# Tuning a nanobody against a Streptomyces UbiC-associated domain

The target is a UbiC transcription regulator-associated domain-containing protein from Streptomyces, or possibly one domain of it: MLEVAEVLPPADVAEALNLPEGGSAVLRHQLLLMDDEPAELVKSYHPLEIARGTAITERRRITGGTPALLADLGHPPRLSVDRVSARVPTQEQYKALRLPSDLPVLRTLRVVYSDDERPIEATVMVKAGHLYELQYEFTPD

The starting binder is a nanobody: QVQLVESGGGLVQAGGSLRLSCAASGFTFSSHVMAWYRQAPGKEREWVAAIDNYENNTKYADSVKGRFTISRDNAKNTVYLQMNSLKPEDTAVYYCYVYVYEEYWGQGTQVTVSA

Predicted structure:
């Protein structure tokens, strides 16, 4: 289910987007299901100046995807950085994800940058810790 | 046409309280973040507080945290600023603000806090 609203974002999102003091953003909020069970909460935030008057503010799927839309608006995505943490779930997350008690959530804050390291999108992804793991692979020198 | 009309300003002694109101019209009030700004004589307009209608979030400038409370009544299309423990430094014209397609400001209401 998709919801779209102008919001006061959480402090870490506001900081990641370099929003002015008291600045707001457009939120696109979705609960993703896997086999009809809640699997992931996704909150995508766009600075108001980028999102206002565009398809980002509409309560429907963005045709062609958000990266292409951002590029067409003059904000081509160049770099994406993920900050991953384990968190105690909020009451909203506990209810929406139907979490068993005492389980953590995996929280990813993804920030997308355009030209000149300008942040254009911040997405908070929250996954039930008992259903997901992150796997990284690298080759040592 | 977007209109914002502030009221509730006045003269008050330090330590006193005032409640400002802003009646809004011409847009879907419940879908927008509402904010208060203020401007003291000879100073730049500064942000004071904001409230969204998503999960009832509020934010405050550090200078007013714990003394001011922003709230809204969507049935009346009105945003409020409860100002307690007022200080002479709070003396300013207070403005209601919304961004719809561009910035919109009220006419302002004067708050004067005497020592």
């Amino acid at each position: 289910m998709l919801e779209v609203a102008e919001v006061l974002p959480p402090a870490d999102v506001a900081e990641a987007l370099n929003l002015p003091e008291g600045g707001s953003a457009v939120l696109r909020h979705q609960l993703l299901l896997m086999d009809d069970e809640p699997a992931e909460l996704v909150k995508s935030y766009h600075p108001l100046e980028i999102a206002r008057g565009t398809a980002i503010t509409e309560r429907r799927r963005i045709t062609g995807g958000t990266p292409a839309l951002l590029a067409d608006l003059g904000h081509p995505p160049r770099l994406s950085v993920d900050r991953v943490s384990a968190r105690v779930p909020t009451q909203e997350q506990y209810k929406a994800l139907r979490l068993p008690s005492d389980l953590p959530v995996l929280r990813t804050l993804r920030v997308v940058y355009s030209d000149d390291e300008r942040p254009i999108e911040a997405t908070v992804m929250v996954k039930a810790g008992h259903l997901y793991e992150l796997q990284y692979e690298f080759t040592p020198d | 046409q977007v209109q914002l009309v502030e009221s509730g300003g006045g003269l008050v002694q330090a330590g006193g309280s005032l409640r400002l109101s802003c009646a809004a019209s011409g847009f879907t009030f419940s879908s927008h973040v509402m904010a208060w700004y203020r401007q003291a004589p000879g100073k730049e307009r500064e942000w004071v507080a904001a409230i969204d209608n998503y999960e009832n979030n509020t934010k405050y400038a550090d200078s007013v945290k714990g003394r001011f409370t922003i709230s809204r009544d969507n049935a009346k299309n009105t945003v409020y600023l409860q100002m307690n423990s007022l200080k002479p430094e709070d003396t300013a014209v207070y403005y209601c603000y919304v961004y719809v397609y561009e910035e919109y400001w009220g006419q302002g209401t004067q708050v004067t806090v005497s020592a």

The site centres on the target's stretch from E3 to P9, where hydrophobic V7 and L8 meet the binder's CDR1 and CDR2 loops. CDR2 also reaches target L27, H29 and K43, while CDR3 meets target L48 and R52. Numbering is sequential along each chain, with no antibody scheme applied. All structures and binding effects here are computed predictions, not measurements.

## 1. D52->E + N56->G

Binder D52 rests against target V7 and L8 and hydrogen-bonds to the L8 backbone, while binder N56 has no stable contact. Predicted affinity decreases sharply, and no reliable binding pose emerges. The longer glutamate may misplace that bond, though this pair cannot separate the two mutations.

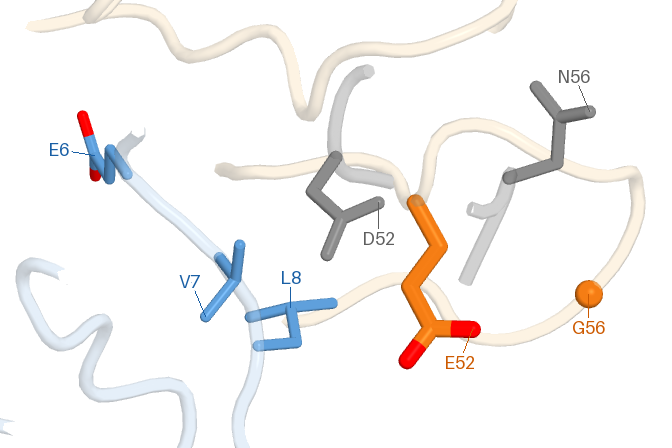
D52->E + N56->G near target E6, V7 and L8, with old side chains gray, new ones orange and target residues blue. Dashes in these pictures mark polar contacts in a single prediction; the text goes by what most predictions agree on, which may be fewer bonds.

## 2. D52->F + K59->I + Y99->R

Besides D52, this mutant replaces K59, which touches target L8 and bonds to the P9 backbone, and Y99, which lies against target L48 and R52. The result is a large decrease in predicted affinity, with no dependable pose. Removing two polar partners of the target backbone is one plausible cause.

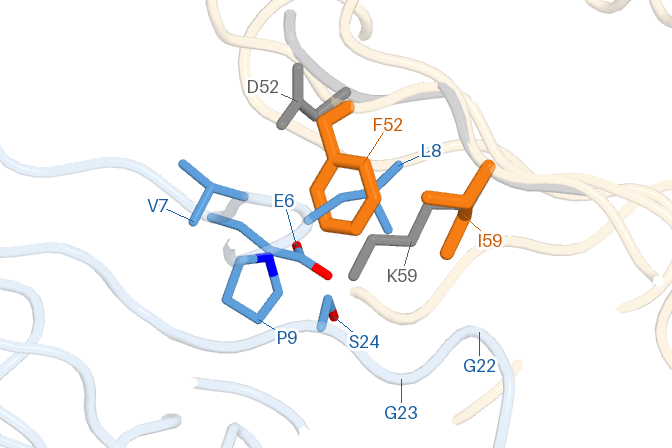
D52->F + K59->I overlaid on the earlier pose, near target V7, L8 and P9.

## 3. S31->Y + N53->S + Y99->S

In CDR1, S31 only grazes target E6. Binder N53 has no lasting partner, and Y99 covers target L48 and R52. Predicted affinity increases, making this the running best.

Y31 lies against target V4, A5 and T57, bonds to the T57 backbone and pairs its own backbone with that of E6. S99 keeps target L48 and hydrogen-bonds to R52. Binder H32 switches from target R52 to E6, while Y54 loses target E3 and A5. The broader CDR1 contact may explain the gain, but no mutation is isolated.

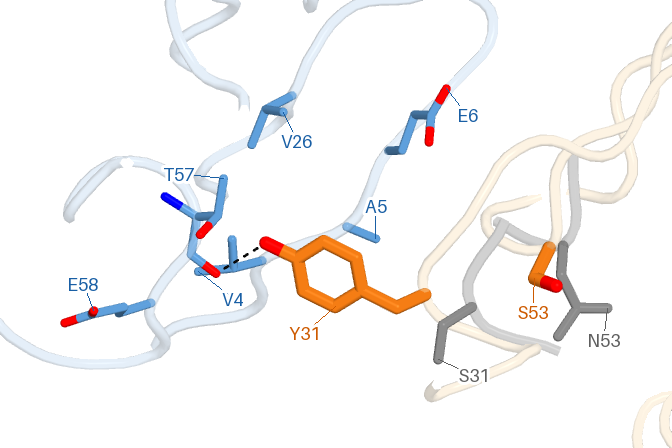
S31->Y + N53->S with target V4, A5, E6 and T57.

## 4. S99->E + V100->L

S99 touches target L48 and bonds to R52, which binder V100 merely brushes. With both replaced, predicted affinity decreases. E99 forms a salt bridge with target R52, and the L100 backbone bonds to it too. Y54 regains its lost contacts, but Y31 gives up target V4 and both backbone bonds, which may outweigh the gains.

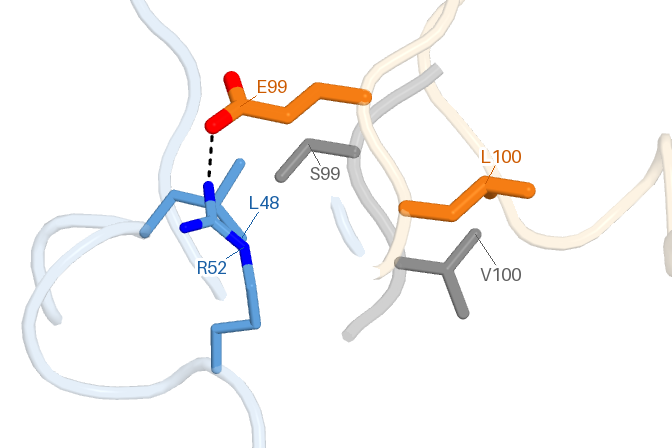
S99->E + V100->L beside target L48 and R52.

## 5. N56->G

Binder N56, in CDR2, makes no consistent contact with the target. Glycine here increases predicted affinity and is carried forward. G56 has no steady contact either, but binder Y54 now rests on target E3 and A5, and E55 forms a salt bridge with target K43. Glycine's flexibility may let the loop settle. This also points to D52->E as the likelier problem in mutant 1.

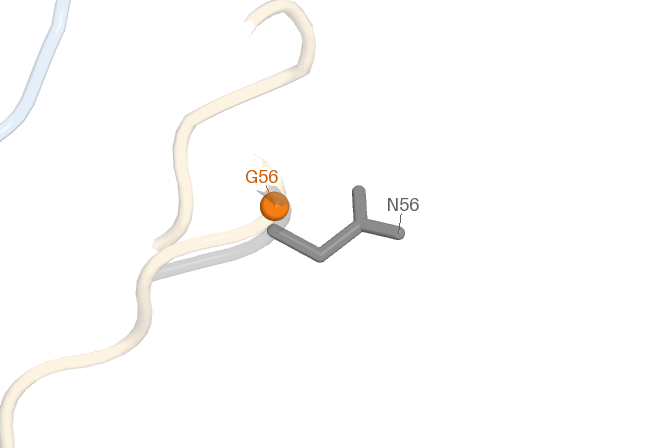
N56->G, with no target residue near enough to draw.

## 6. S99->A

Alanine removes the hydroxyl through which S99 bonds to target R52. Predicted affinity decreases. A99 only skims target E6, L48 and R52. Despite added contacts at binder D52 and Y54, the lost hydrogen bond appears to matter.

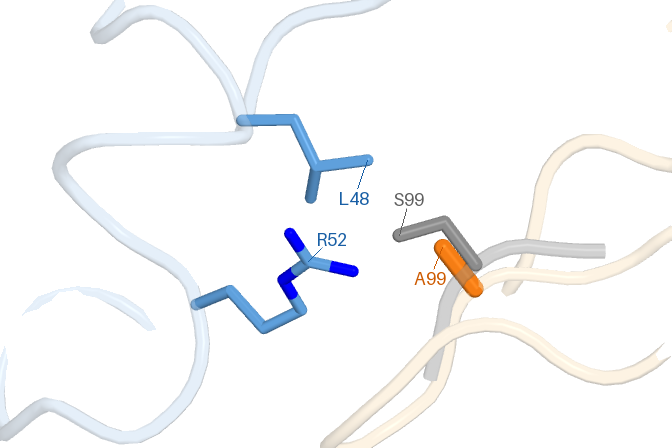
S99->A beside target L48 and R52.

## 7. Y31->L + V33->N + Y54->L

Y31 grips target V4 to E6 and T57, V33 covers target E6 to L8 and S24, and Y54 spans target E3, A5, V7, L27 and H29. Replacing all three decreases predicted affinity steeply and leaves the pose uncertain. Losing two rings and making a hydrophobic contact polar probably strips away too much packing.

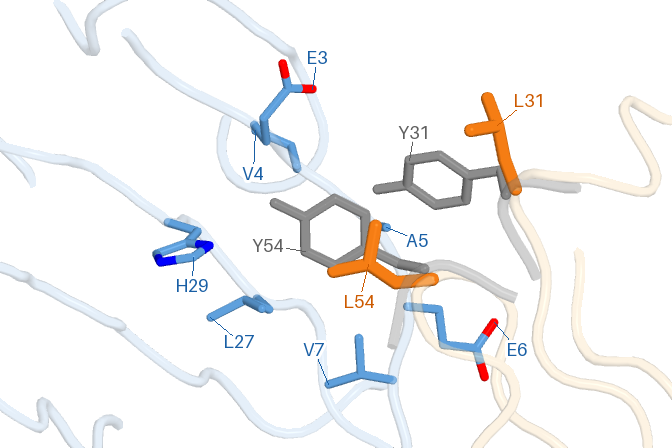
Y31->L + Y54->L overlaid on the earlier pose, near target E3 to V7, L27 and H29.

## 8. N57->F + K59->F

Binder N57 and K59 both touch target L8, bonding to the backbones of L8 and P9 respectively. A large decrease in predicted affinity follows, with no convincing pose. Phenylalanine side chains cannot supply those bonds and may be too bulky here.

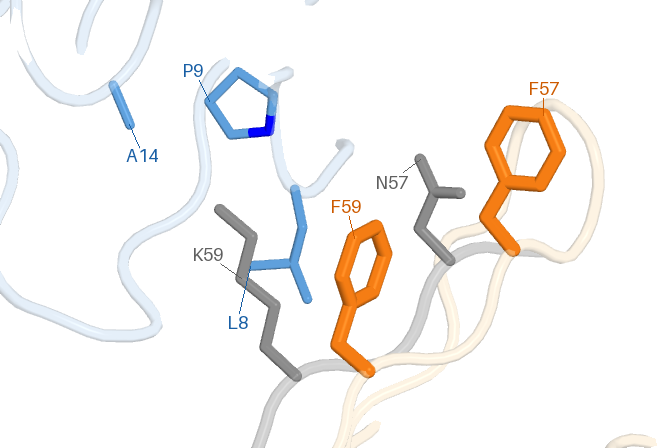
N57->F + K59->F with target L8, P9 and A14.

## 9. Y54->F

Y54 lies across target E3, A5, V7 and L27 and hydrogen-bonds to H29. Removing just its hydroxyl decreases predicted affinity greatly. F54 keeps only target V7 and L27, and binder N57 loses its bond to target L8. The hydroxyl probably holds the ring, and perhaps the loop, in position.

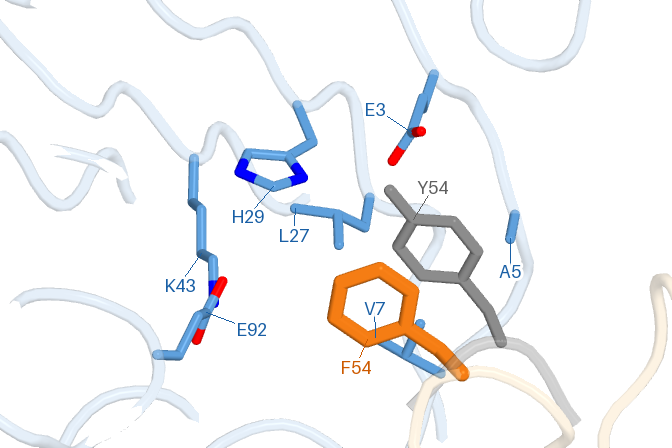
Y54->F among target E3, A5, V7, L27 and H29.

## 10. Y31->T + H32->Y + S99->Y

Y31 holds target V4 to E6 and T57, H32 bonds to target E6, and S99 to target R52. Predicted affinity decreases markedly, and the binder cannot be placed with confidence. The starting design accommodates Y99, so the CDR1 mutations are suspects, though neither is tested alone.

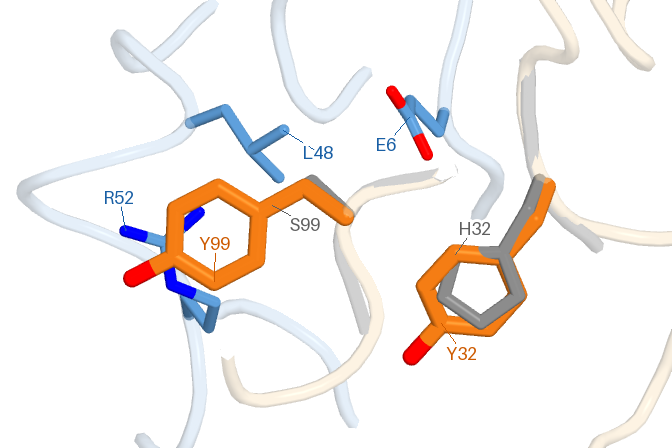
H32->Y + S99->Y overlaid on the earlier pose, near target E6, L48 and R52.

## 11. Y54->M

A flexible hydrophobic chain replaces the tyrosine that bonds to target H29. The decrease in predicted affinity is large. M54 still touches target E3, A5, V7 and L27, but not H29. Together with Y54->F, this suggests that neither packing nor a ring suffices without the hydrogen bond.

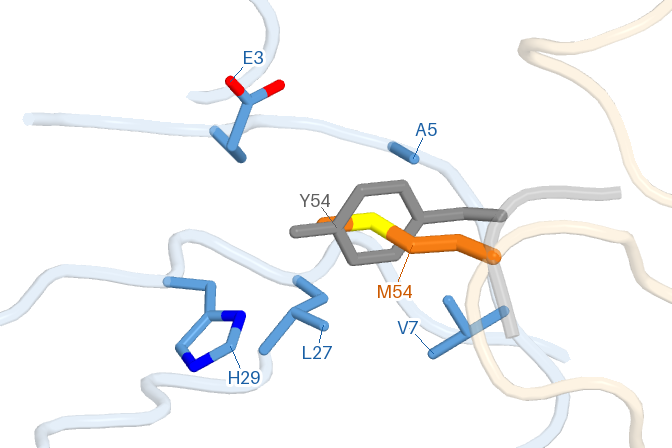
Y54->M among target E3, A5, V7, L27 and H29.

## 12. H32->G + E55->N + S99->K

H32 bonds to target E6, E55 touches target V7 and pairs with K43, and S99 bonds to target R52. This combination strongly decreases predicted affinity and yields no trustworthy pose. Lysine may repel target R52, while the other mutations remove a hydrogen-bonding side chain and a salt bridge.

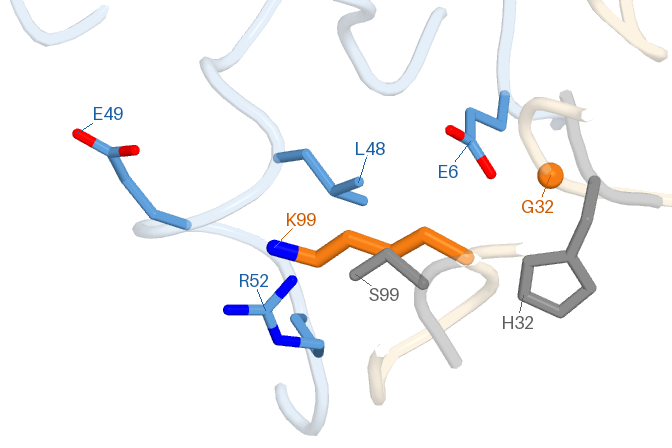
H32->G + S99->K overlaid on the earlier pose, near target E6, L48, E49 and R52.

## 13. E55->Y + Y101->K

E55 contacts target V7 and K43, whereas Y101 scarcely reaches target R52. Predicted affinity increases, and both mutations join the running best. Y55 lies on target V7 and L27 and hydrogen-bonds to K43, while K101 stays peripheral. Adding hydrophobic contact while keeping a polar link is the likely benefit, though a contribution from K101 cannot be excluded.

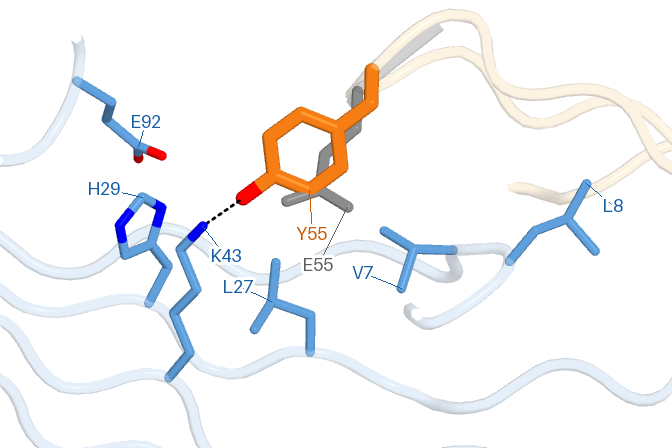
E55->Y with target V7, L27, K43 and E92.

## 14. D52->N + Y55->F

D52 touches target V7 and bonds to the L8 backbone, while Y55 covers target V7 and L27 and bonds to K43. These two conservative swaps decrease predicted affinity drastically, leaving no credible pose. Shape changes little, so the lost charge, the lost hydroxyl or both are probably responsible.

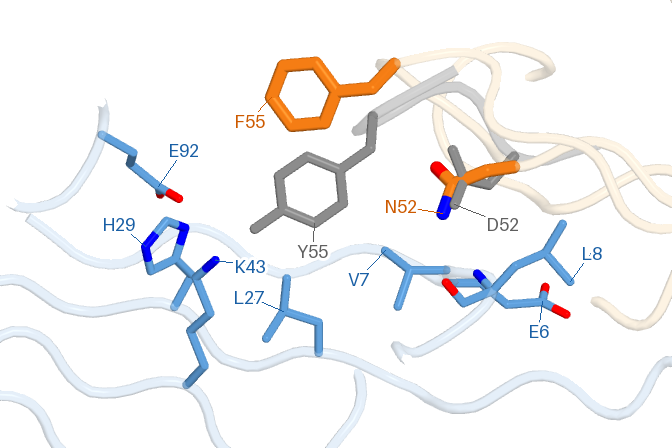
D52->N + Y55->F overlaid on the earlier pose, near target V7, L8, L27 and K43.

## 15. A50->F + V100->Q

A50 sits against target L8, and V100 lightly brushes target R52. Predicted affinity decreases by a wide margin. F50 reaches target L8 and G22, while Q100 remains marginal. Although some contacts form elsewhere, binder W47 loses target G22, K59 loses target L8 and Y54 loses target E3, suggesting that the ring crowds its neighbours.

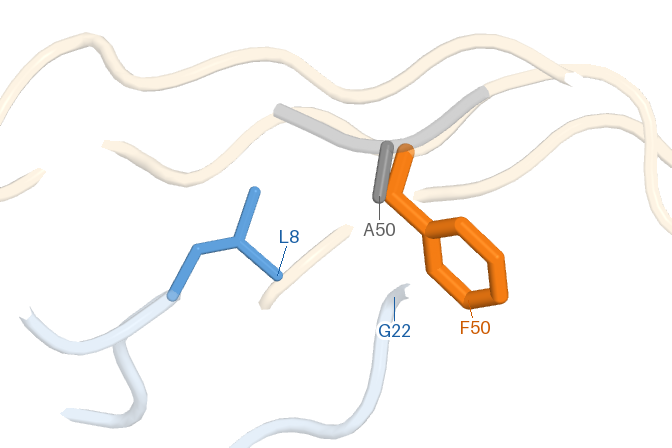
A50->F beside target L8 and G22.

## 16. K59->F

In the running best, K59 leans on target L8. Phenylalanine brings a sharp decrease in predicted affinity. F59 touches target L8 and G22, but the pose shifts and binder Y31 loses target V4, A5 and T57. The rigid ring may tip CDR1 away.

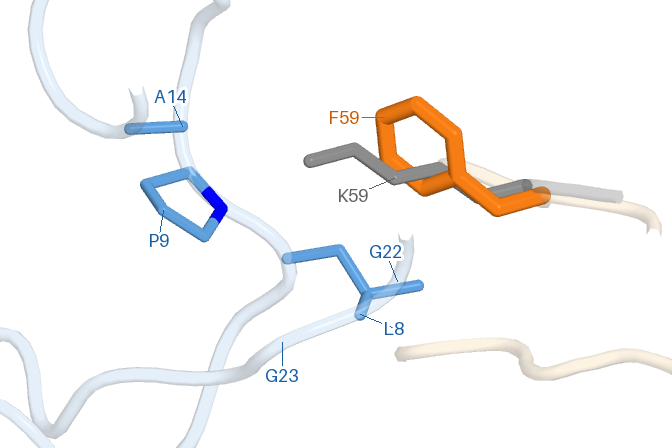
K59->F with target L8, P9 and G22.

## 17. A50->V

Valine modestly enlarges A50, which contacts target L8. Predicted affinity decreases. V50 adds target G22, and binder Y55 picks up target P10 and Y45, yet Y31 again loses target V4, A5 and T57. As with phenylalanine, extra bulk here seems to cost contacts elsewhere.

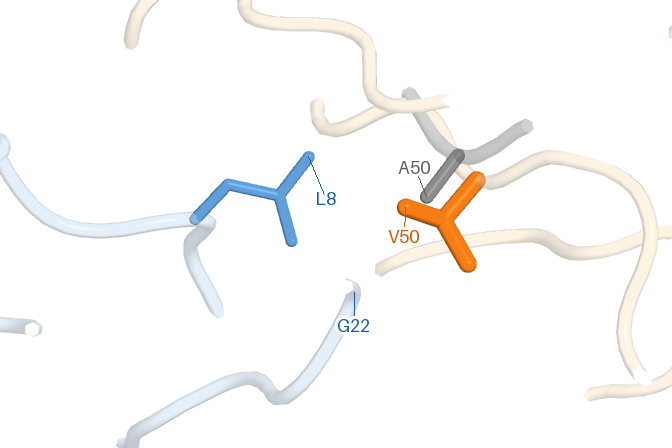
A50->V beside target L8 and G22.

## What this target wants

The overall best is mutant 13, carrying S31->Y + N53->S + E55->Y + N56->G + Y99->S + Y101->K. Its sequence is: QVQLVESGGGLVQAGGSLRLSCAASGFTFSYHVMAWYRQAPGKEREWVAAIDSYYGNTKYADSVKGRFTISRDNAKNTVYLQMNSLKPEDTAVYYCYVSVKEEYWGQGTQVTVSA

Its predicted affinity is far above that of the start, and its interface is modelled with confidence.

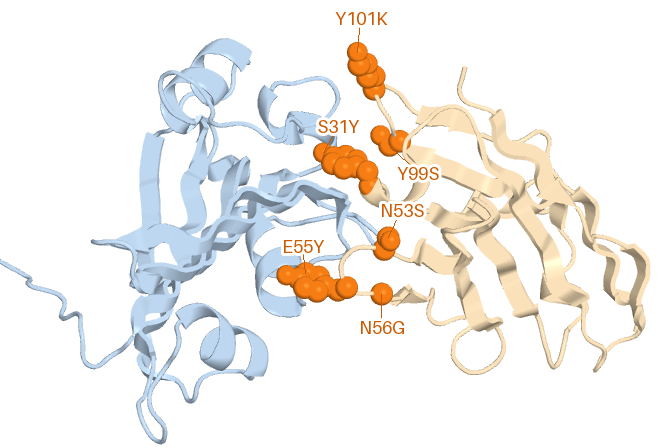
The final complex, with the target pale blue, the binder pale orange and side chains that differ from the start as orange spheres.

The predictions favor a binder that covers target V7, L8 and L27 and surrounds them with well-placed hydrogen bonds. Single mutations give the clearest evidence: tyrosine at binder position 54 to reach target H29, glycine at 56 in the loop, and a small, polar serine at 99 for target R52.

Combined mutations support, less directly, tyrosine at binder position 31 along target V4 to E6, and tyrosine at 55 against target L27 and K43. They also argue for keeping binder H32 and hydrophobic V33 at target E6, and polar D52 and N57 at target L8.

Around target L8, the predictions favor a small alanine at binder position 50 and a flexible lysine at 59. They disfavor bulkier replacements at either position, as well as losing the hydroxyl at 54 or 99. A new local contact is a poor trade when it loosens the modelled grip elsewhere.